A surface that mixes charged loops with exposed hydrocarbon poses a double problem. A binder must cover the nonpolar side chains closely, yet offer partners to the lysines, arginines and carboxylates beside them, which are costly to strip of water. The site considered here, on the Holliday junction resolvase RuvX from Mucilaginibacter, is such a surface. All structures and binding outcomes below are computed, not measured.

Target sequence: MTIFGISIGSSRTAVCILKDGVLLDEELHIHSFDAQWSEKKLRAIINTYKHYLHKYNVHAILVKIPPLRKHTNAITQLLKRIDTLAKEYDCQFDLITKSELKHVNNLRSTNEIIEFTRRLYPELNELFERGIDNDHRYYKKLYEAILSAHTYQEWQRFK

Starting binder, a 64-residue minibinder: SELEELLNYTDPNDNNDDDDDAEASPGEQRESLELIREITAGSPFRRLTYATVKADRAKKKAAQ

Predicted structure:
């Protein structure tokens, strides 16, 4: 089972691929998602997602969304296009908030999300130590995407 | 609505999450809420996460 995890914020998105319990470190990406939204930017992001859905035979797309009060037209359009892609590729598509992500994993804070995710996927520790930007804020979205995909995988395995 | 409250909840004791300070207009928020209702309609995954968050909120409220 292959899960495409996405975390959407107001200025950036983070993506990951979790394939049969293995995190694909070559597909950990953060993309700019700035306030100057355009049809060209949306199309470029969606073409990238389409590539991943095809390449990895993705079973499910799980998106961590920001609070509703942050949902500009840009975020709504992105969600609409992801929904369309999920239907096209016969993927399951679902959403989670950060609060829900913390509660279902019995976590209290953003730092606990990061620490827990590093325990689950220790390869992340080596990747960040070998010269990846140590800006904690920059990588926060990536941990959210990974833990969201993990959470959906565990729900599927034990439902 | 209950879904709207869940989608807007942020933990005041976990203050390091912000993408920026700008907020979407009420019309933009309503449009997204309608879409999310459609995406998540009948989802067993969403039912589990809703129940978990509701139980935790009731527990915290009772402890006050």
């Amino acid at each position: 089972m292959t899960i495409f995890g996405i975390s959407i914020g107001s200025s950036r998105t983070a993506v990951c691929i979790l394939k049969d319990g293995v995190l694909l470190d070559e597909e950990l990406h953060i993309h700019s998602f700035d306030a100057q939204w355009s049809e060209k930017k949306l199309r470029a992001i969606i073409n990238t997602y389409k590539h991943y859905l095809h390449k990895y035979n993705v079973h499910a797309i799980l998106v961590k969304i920001p609070p509703l009060r942050k949902h500009t037209n840009a975020i709504t359009q992105l969600l609409k296009r992801i929904d369309t892609l999920a239907k096209e590729y016969d993927c399951q598509f679902d959403l989670i908030t950060k609060s829900e992500l913390k509660h279902v994993n019995n976590l209290r804070s953003t730092n606990e999300i990061i620490e827990f995710t590093r325990r689950l996927y220790p390869e992340l520790n080596e990747l960040f130590e070998r010269g990846i930007d140590n800006d904690h804020r920059y990588y926060k979205k990536l941990y959210e995407a990974i833990l969201s995909a993990h959470t959906y995988q565990e729900w599927q395995r034990f439902k | 609505s209950e879904l709207e409250e869940l989608l807007n909840y942020t933990d005041p004791n976990d203050n390091n999450d912000d993408d920026d300070d700008a907020e979407a207009s009420p019309g933009e928020q309503r449009e997204s809420l309608e879409l999310i209702r459609e995406i998540t309609a009948g989802s067993p995954f969403r039912r589990l996460t809703y129940a978990t968050v509701k139980a935790d909120r009731a527990k915290k409220k009772a402890a006050q």

The binder's first helix and a long acidic loop lie along the target's basic loops. Its second helix runs past target Leu79 and Leu95, and its third reaches target Trp155 and His103. Every swap is made in the binder, and each mutant is compared with the template, the best design so far.

The mutant Asp17→Lys/Ala24→Arg/Glu31→Asp is predicted to disfavor binding. Loop residue Asp17 forms salt bridges with target Lys98 and Lys141, whereas lysine keeps only a backbone hydrogen bond, to target Lys140. Arg24 loses alanine's backbone pairing with target Arg69, and the shorter Asp31 no longer reaches target Lys80. Adding positive charge beside a basic surface plausibly costs something, but the swaps cannot be separated. The starting design remains the template.

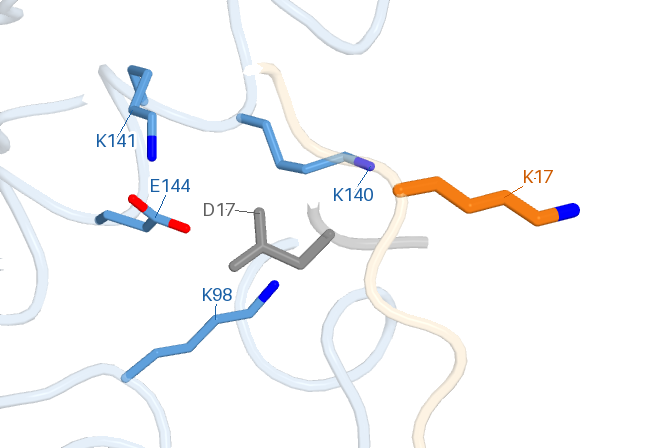
Asp17→Lys near target Lys98, Lys140, Lys141 and Glu144, with the old side chain gray, the new one orange and target residues blue. These views use one predicted model apiece and draw its polar contacts as dashes; the text goes by what most predictions agree on, which may be fewer bonds.

Given Tyr9→Leu/Glu31→Ser/Leu35→Arg, predicted binding drops steeply. In the template, Tyr9 rests against target Ser99, while in the second helix Glu31 pairs with target Lys80 and Leu35 lies against target Leu79 and Lys80. The mutant cannot be placed reliably, so its contacts are unknown. One possible cause is that Arg35 brings a positive charge to a nonpolar contact beside a lysine.

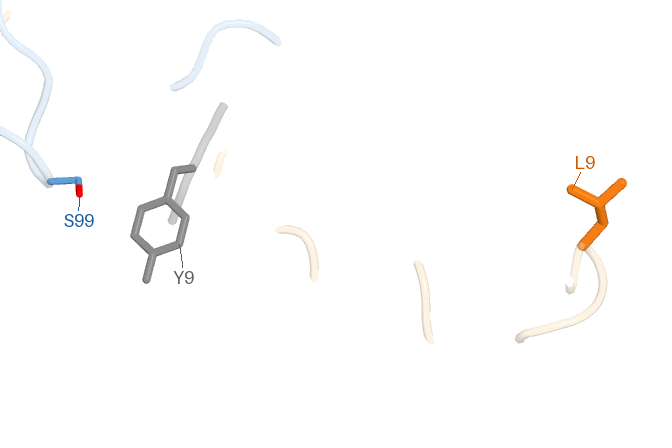
Tyr9→Leu beside target Ser99, with the mutant laid onto the template's pose.

With Asn13→Glu/Pro44→Gly, modelled binding improves relative to the template. Asn13 has no steady partner, but glutamate forms a salt bridge with target Lys102, touches target Ser109 and hydrogen-bonds to the backbone of target Thr110. Binder Asp14 also gains a salt bridge with target Lys98. Gly44, at the start of the third helix, gives up most of proline's contact with target Trp155. The added charge pairing is the likelier source of the gain, though neither swap is tested alone. This mutant becomes the template.

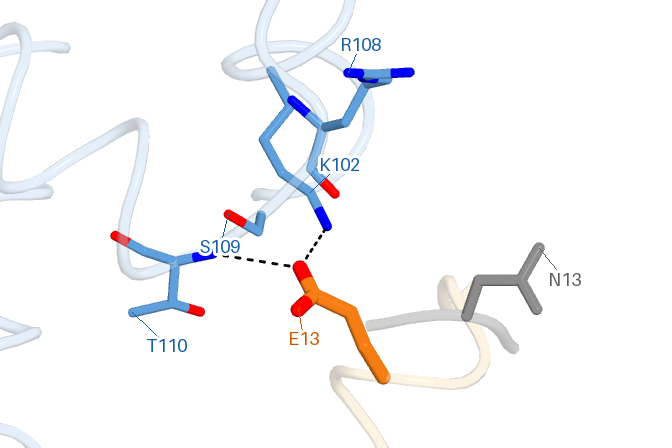
Asn13→Glu near target Lys102, Arg108, Ser109 and Thr110, with the earlier binder laid onto the mutant's pose.

In the presence of Leu35→Val/Ile36→Leu, computed binding appears diminished. Valine, a carbon shorter, loses target Leu79 and meets target Thr76 and Lys80. Leu36 keeps the contact with target Leu95 and adds target Ile65, while binder Asn8 loses its hydrogen bonds to target Arg69. Both swaps preserve hydrophobicity, which suggests that shape also matters along this face of the second helix.

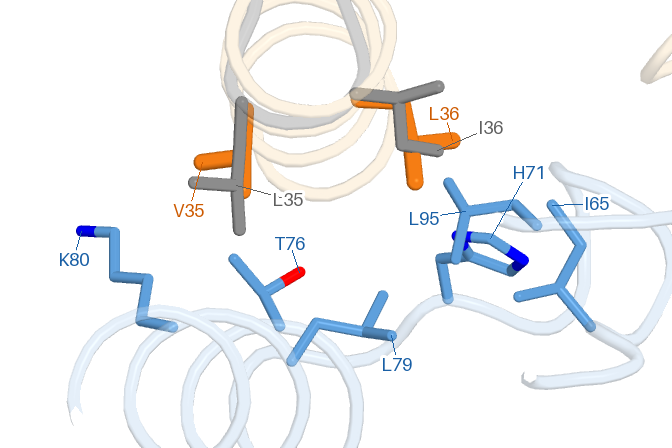
Leu35→Val and Ile36→Leu among target Ile65, His71, Thr76, Leu79, Lys80 and Leu95.

Arg46→Met/Thr52→Trp probably impairs binding, according to the prediction. From the third helix, Arg46 donates a hydrogen bond to the backbone of target Leu95 and forms a salt bridge with target Glu100. Methionine can do neither and merely leans on that leucine. Trp52, for all its bulk, touches target His103 but loses threonine's contact with target Val104. Either loss could contribute.

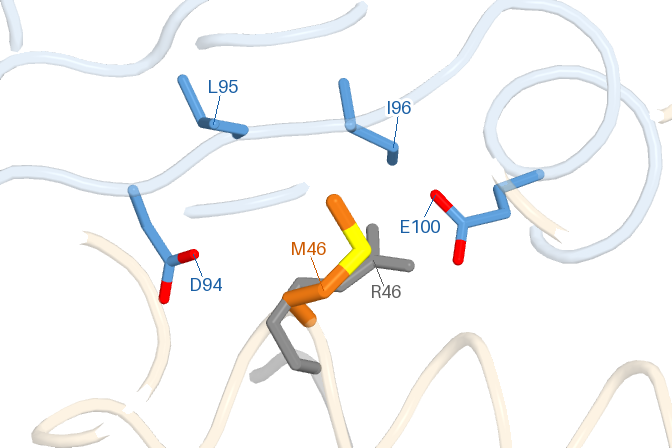
Arg46→Met near target Asp94, Leu95, Ile96 and Glu100.

Asp17→Gln/Gln29→Asn is expected to disfavor binding. In the current template, Asp17 pairs with target Lys98 and Lys140, and neutral glutamine retains only the backbone hydrogen bond to the latter. Asn29 hydrogen-bonds to the backbone of target Leu68 but loses target Arg69, and binder Glu13 lets go of target Lys102. Together with the earlier lysine swap, this suggests that position 17 benefits from a negative charge.

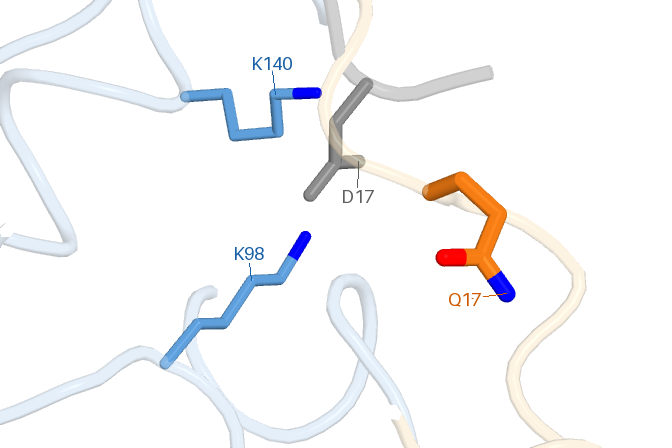
Asp17→Gln beside target Lys98 and Lys140.

Predicted binding stays level given Leu7→Ile/Thr10→Val. Position 7, in the first helix, hydrogen-bonds to target Leu68 backbone to backbone. Isoleucine preserves this bond and adds nonpolar contact with target Ile65 and Leu68. Val10 trades threonine's hydrogen bond to target Arg69 for packing against that arginine and target Pro67. Gains and losses may cancel, and the template is retained.

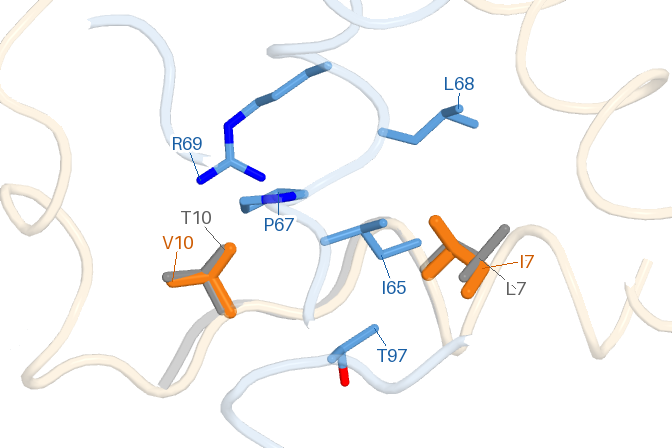
Leu7→Ile and Thr10→Val near target Ile65, Pro67, Leu68, Arg69 and Thr97.

For Glu4→Gly/Leu7→His/Thr52→Ser, modelled binding deteriorates sharply. The binder shifts on the target. His7 loses the backbone bond to target Leu68, and neighboring Asn8 loses its bonds to target Arg69. Gly4 gives up only a marginal contact, while Ser52 drops target His103 and just grazes target Val104. A flexible glycine and a polar histidine may together unsettle the first helix.

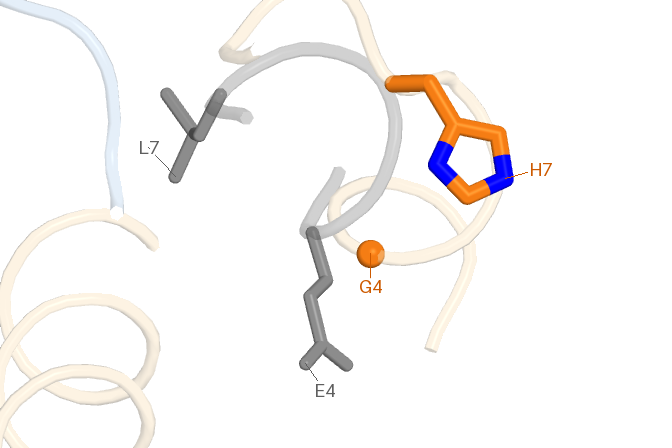
Glu4→Gly and Leu7→His, with the earlier binder laid onto the mutant's pose and no target residue near enough to be drawn.

With Glu23→Trp/Ile39→Arg present, computed binding appears greatly diminished. Trp23 still lies against target Arg69 but cannot form glutamate's salt bridge. Ile39, in the second helix, fits against target Asp83, Phe93 and Leu95. Arginine gains a salt bridge to that aspartate and loses the leucine. A new ion pair evidently need not bring a net gain, perhaps because a long charged chain suits this largely nonpolar spot poorly.

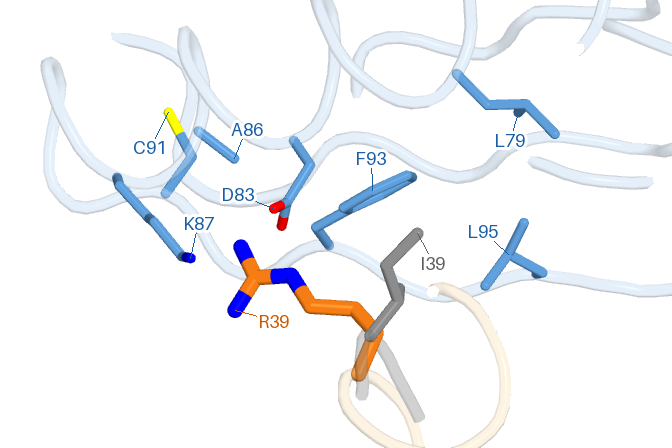
Ile39→Arg among target Leu79, Asp83, Phe93, Leu95 and their neighbors.

Asp21→Lys/Glu23→Met/Ile39→Thr probably makes no difference to predicted binding. Lys21 loses a backbone hydrogen bond to target Lys70, and Met23 lies along target Arg69 and Lys70 without a salt bridge. Thr39, small and branched like isoleucine, keeps only target Phe93. The salt bridge from position 23 thus seems dispensable, which points toward Arg39, or the bulk of Trp23, in the preceding mutant. The template is unchanged.

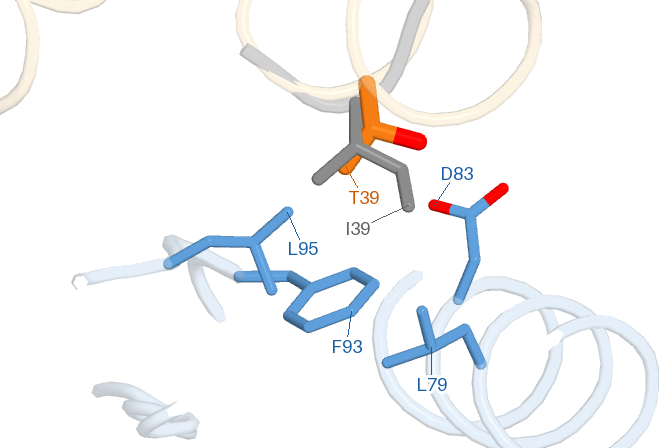
Ile39→Thr near target Leu79, Asp83, Phe93 and Leu95.

Leu7→Phe/Glu13→Asp/Glu23→Asp disfavors binding in the model. Phe7 keeps the backbone bond to target Leu68 and adds contact with target Ile65 and Thr97, and Asp23 switches its salt bridge from target Arg69 to Lys70. Asp13 loses target Lys102, Ser109 and Thr110 and only brushes target Arg108, while binder Asp17 releases target Lys98. Aspartate has glutamate's charge but is a methylene shorter, so reach may matter at position 13.

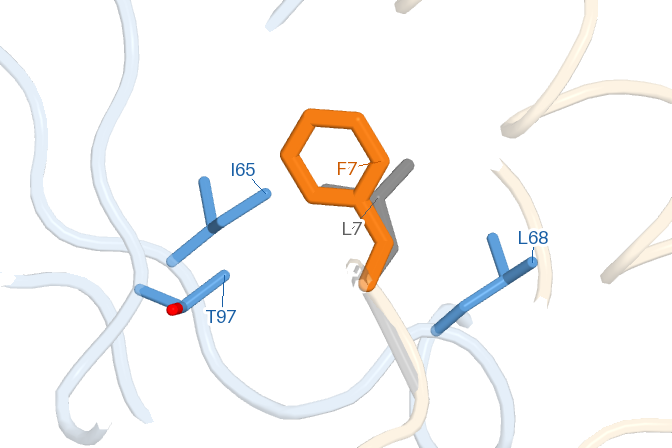
Leu7→Phe beside target Ile65, Leu68 and Thr97.

Expected binding falls sharply given Leu7→Met/Ile36→Ala. No dependable arrangement of the complex emerges, so only the template's contacts can guide interpretation. There, Ile36 covers target Leu95, and a methyl group would probably leave a gap. Methionine could in principle keep the backbone bond from position 7 to target Leu68, but its share of the loss is unknown.

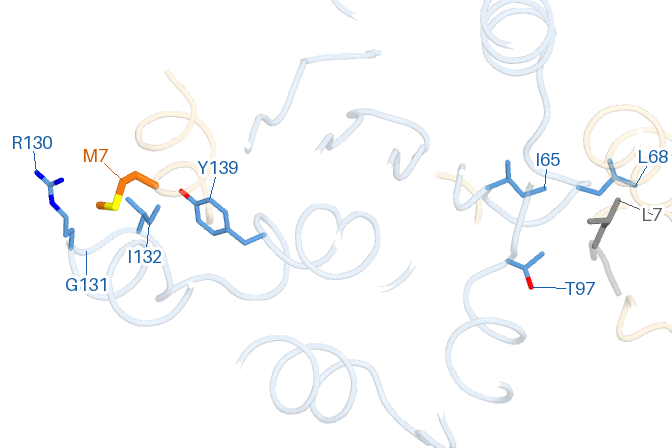
Leu7→Met near target Ile65, Leu68, Thr97 and other residues, with the mutant laid onto the template's pose.

For Glu31→Leu/Ser32→Thr/Phe45→Glu, predicted binding deteriorates greatly. Again the mutant has no trustworthy placement. In the template, Glu31 makes only glancing contact and Ser32 hydrogen-bonds to target His71. Phe45, in the third helix, is surrounded by target Leu62, Asp94, Ile96, Thr151, Tyr152 and Trp155. A carboxylate in this mostly nonpolar pocket, beside an aspartate, is the most plausible liability.

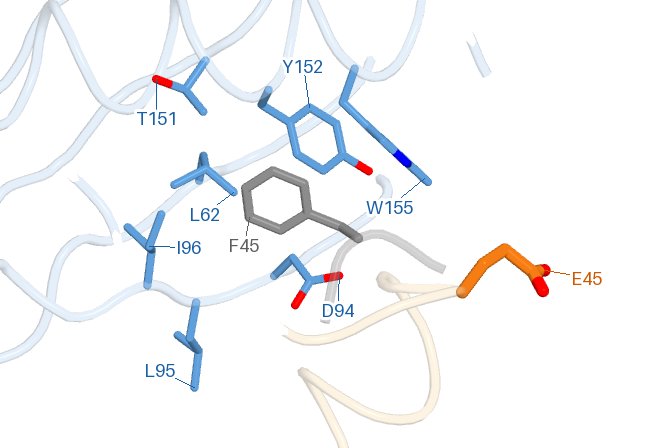
Phe45→Glu among target Leu62, Asp94, Ile96, Thr151, Tyr152 and Trp155, with the mutant laid onto the template's pose.

In the presence of Glu4→Arg/Asp20→Pro, computed binding appears unaffected. Arg4 settles against target Leu68, which glutamate scarcely meets. Pro20 loses a backbone hydrogen bond to target Lys70, as does binder Ala22. This stretch of the acidic loop seems to contribute little, and the template stands.

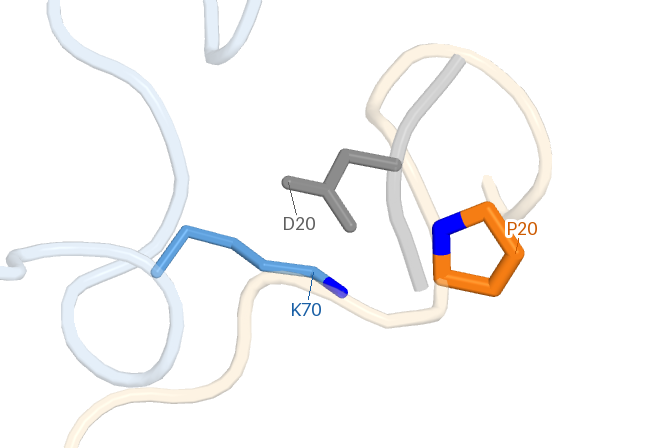
Asp20→Pro beside target Lys70, with the earlier binder laid onto the mutant's pose.

Glu4→Leu/Glu23→Val/Ile39→Val is likely to leave modelled binding as it is. Leu4 remains at the fringe of target Leu68, and Val23 gives up the salt bridge to target Arg69. Val39 preserves isoleucine's contacts with target Asp83, Phe93 and Leu95. Like the threonine mutant, this suggests that a compact branched side chain suffices at position 39. These swaps are not carried forward.

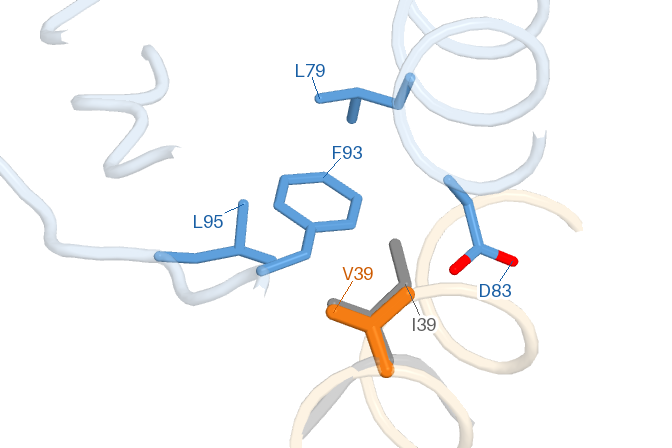
Ile39→Val near target Leu79, Asp83, Phe93 and Leu95.

Ala22→Val/Tyr50→Gln/Lys60→Arg is predicted to favor binding. Near the end of the third helix, Arg60 lies against target His103, which lysine hardly reaches, and a flat guanidinium group suits contact with a ring. However, binder Thr52 loses that histidine, Val22 loses a backbone bond to target Lys70, and position 50 has no steady target contact before or after. The contacts do not fully explain the gain. This mutant becomes the template.

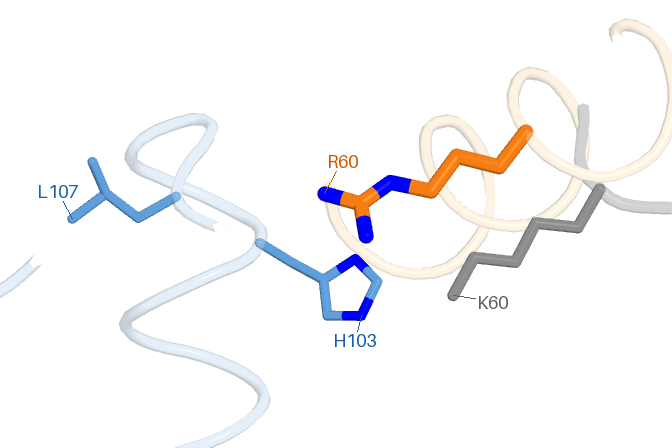
Lys60→Arg near target His103 and Leu107.

Given Leu35→Glu/Phe45→Leu, computed binding drops steeply. The binder's position becomes too uncertain for new contacts to be read. Glu35 could in principle pair with target Lys80, but it removes hydrocarbon from beside target Leu79. Leu45 stays nonpolar yet lacks the broad ring that fills the pocket by target Tyr152 and Trp155. Either swap, or both, could be responsible.

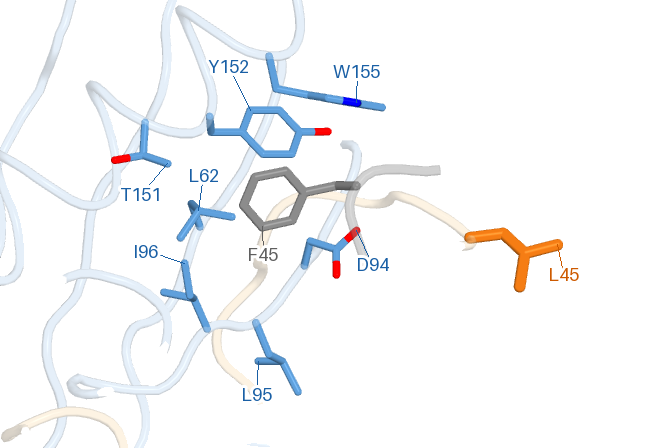
Phe45→Leu among target Leu62, Asp94, Ile96, Thr151, Tyr152 and Trp155, with the mutant laid onto the template's pose.

For Ile39→Trp/Ser43→Arg/Phe45→Tyr, expected binding deteriorates sharply against the template. Trp39 spreads onto target Leu79 and Lys80, and binder Leu35 loses that leucine. Arg43 exchanges serine's hydrogen bond to target Asp94 for a salt bridge with target Asp83, close to the like charge of target Lys87. Tyr45 is out of the pocket altogether, hydrogen-bonding to target Asp83 and touching target Phe93. The added bulk appears to rearrange this region, and the new contacts seem not to repay the empty pocket.

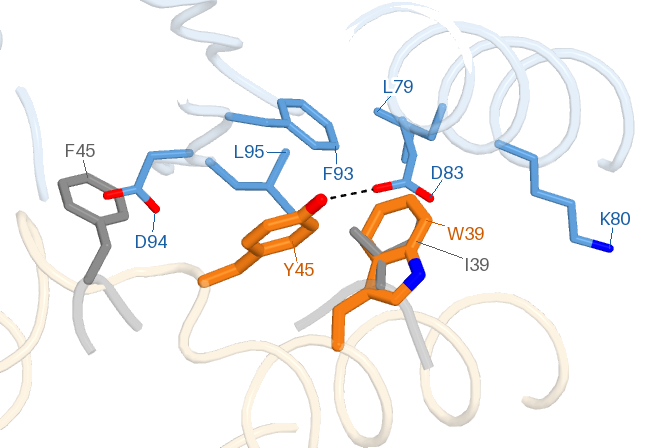
Phe45→Tyr and Ile39→Trp near target Leu79, Lys80, Asp83, Phe93, Asp94 and Leu95, with the earlier binder laid onto the mutant's pose.

With Glu13→Gly/Gln29→Glu present, predicted binding appears diminished. Glu29 keeps glutamine's contacts with target Leu68 and Arg69. Gly13 loses the salt bridge to target Lys102, and binder Asp14 and Asp17 lose theirs to target Lys98 and Lys140, respectively. Glutamate at position 13 may therefore help to hold the neighboring acids in place, consistent with the aspartate mutant.

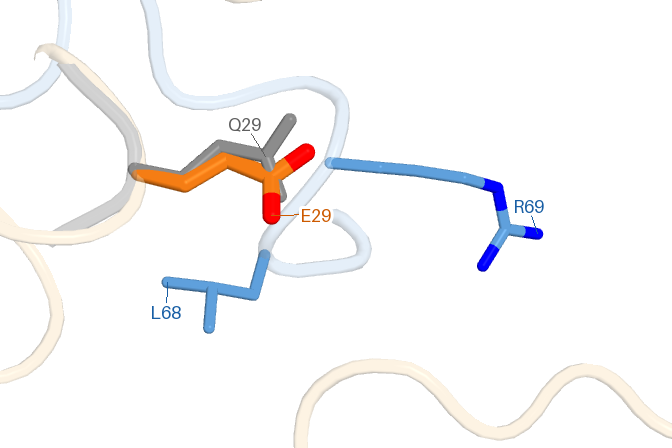
Gln29→Glu beside target Leu68 and Arg69.

The best design overall carries Asn13→Glu/Ala22→Val/Pro44→Gly/Tyr50→Gln/Lys60→Arg. Its interface is modelled with confidence, and its predicted binding is far better than that of the starting design.

Final binder sequence: SELEELLNYTDPEDNNDDDDDVEASPGEQRESLELIREITAGSGFRRLTQATVKADRAKRKAAQ

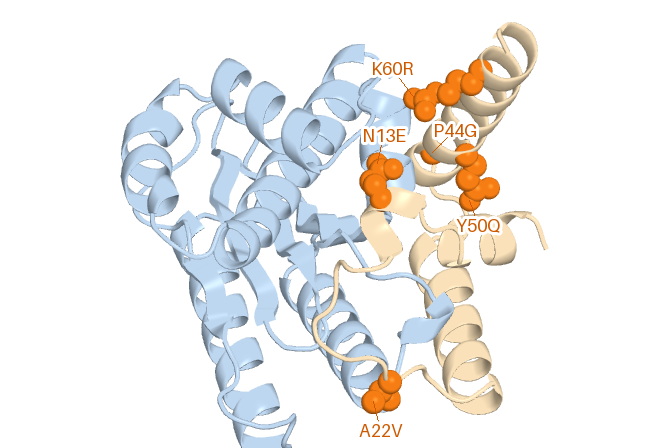
The whole final complex, with the target pale blue, the binder pale orange and the side chains that differ from the start shown as orange spheres.

Because every mutant combines swaps, the preferences of single positions are inferences. The predictions favor a nonpolar core with binder Phe45 in the pocket lined by target Leu62, Ile96, Tyr152 and Trp155, binder Leu35 against target Leu79, and binder Ile36 over target Leu95. Binder position 39 suits a compact branched residue, whether isoleucine, valine or threonine, and position 7 suits leucine or isoleucine with its backbone bonded to target Leu68.

Around this core, the predictions favor binder Glu13 and Asp17, alongside Asp11 and Asp14, facing target Lys98, Lys102 and Lys140. They also favor keeping binder Arg46 paired with target Glu100, and possibly Arg60 against target His103. Binder positions 4 and 20 to 23 appear more permissive. The changes they disfavor are charge at binder positions 35, 39 and 45, bulk at 39, truncation at 36, any tested replacement of Phe45, and shortening or neutralizing the acids at 13 and 17.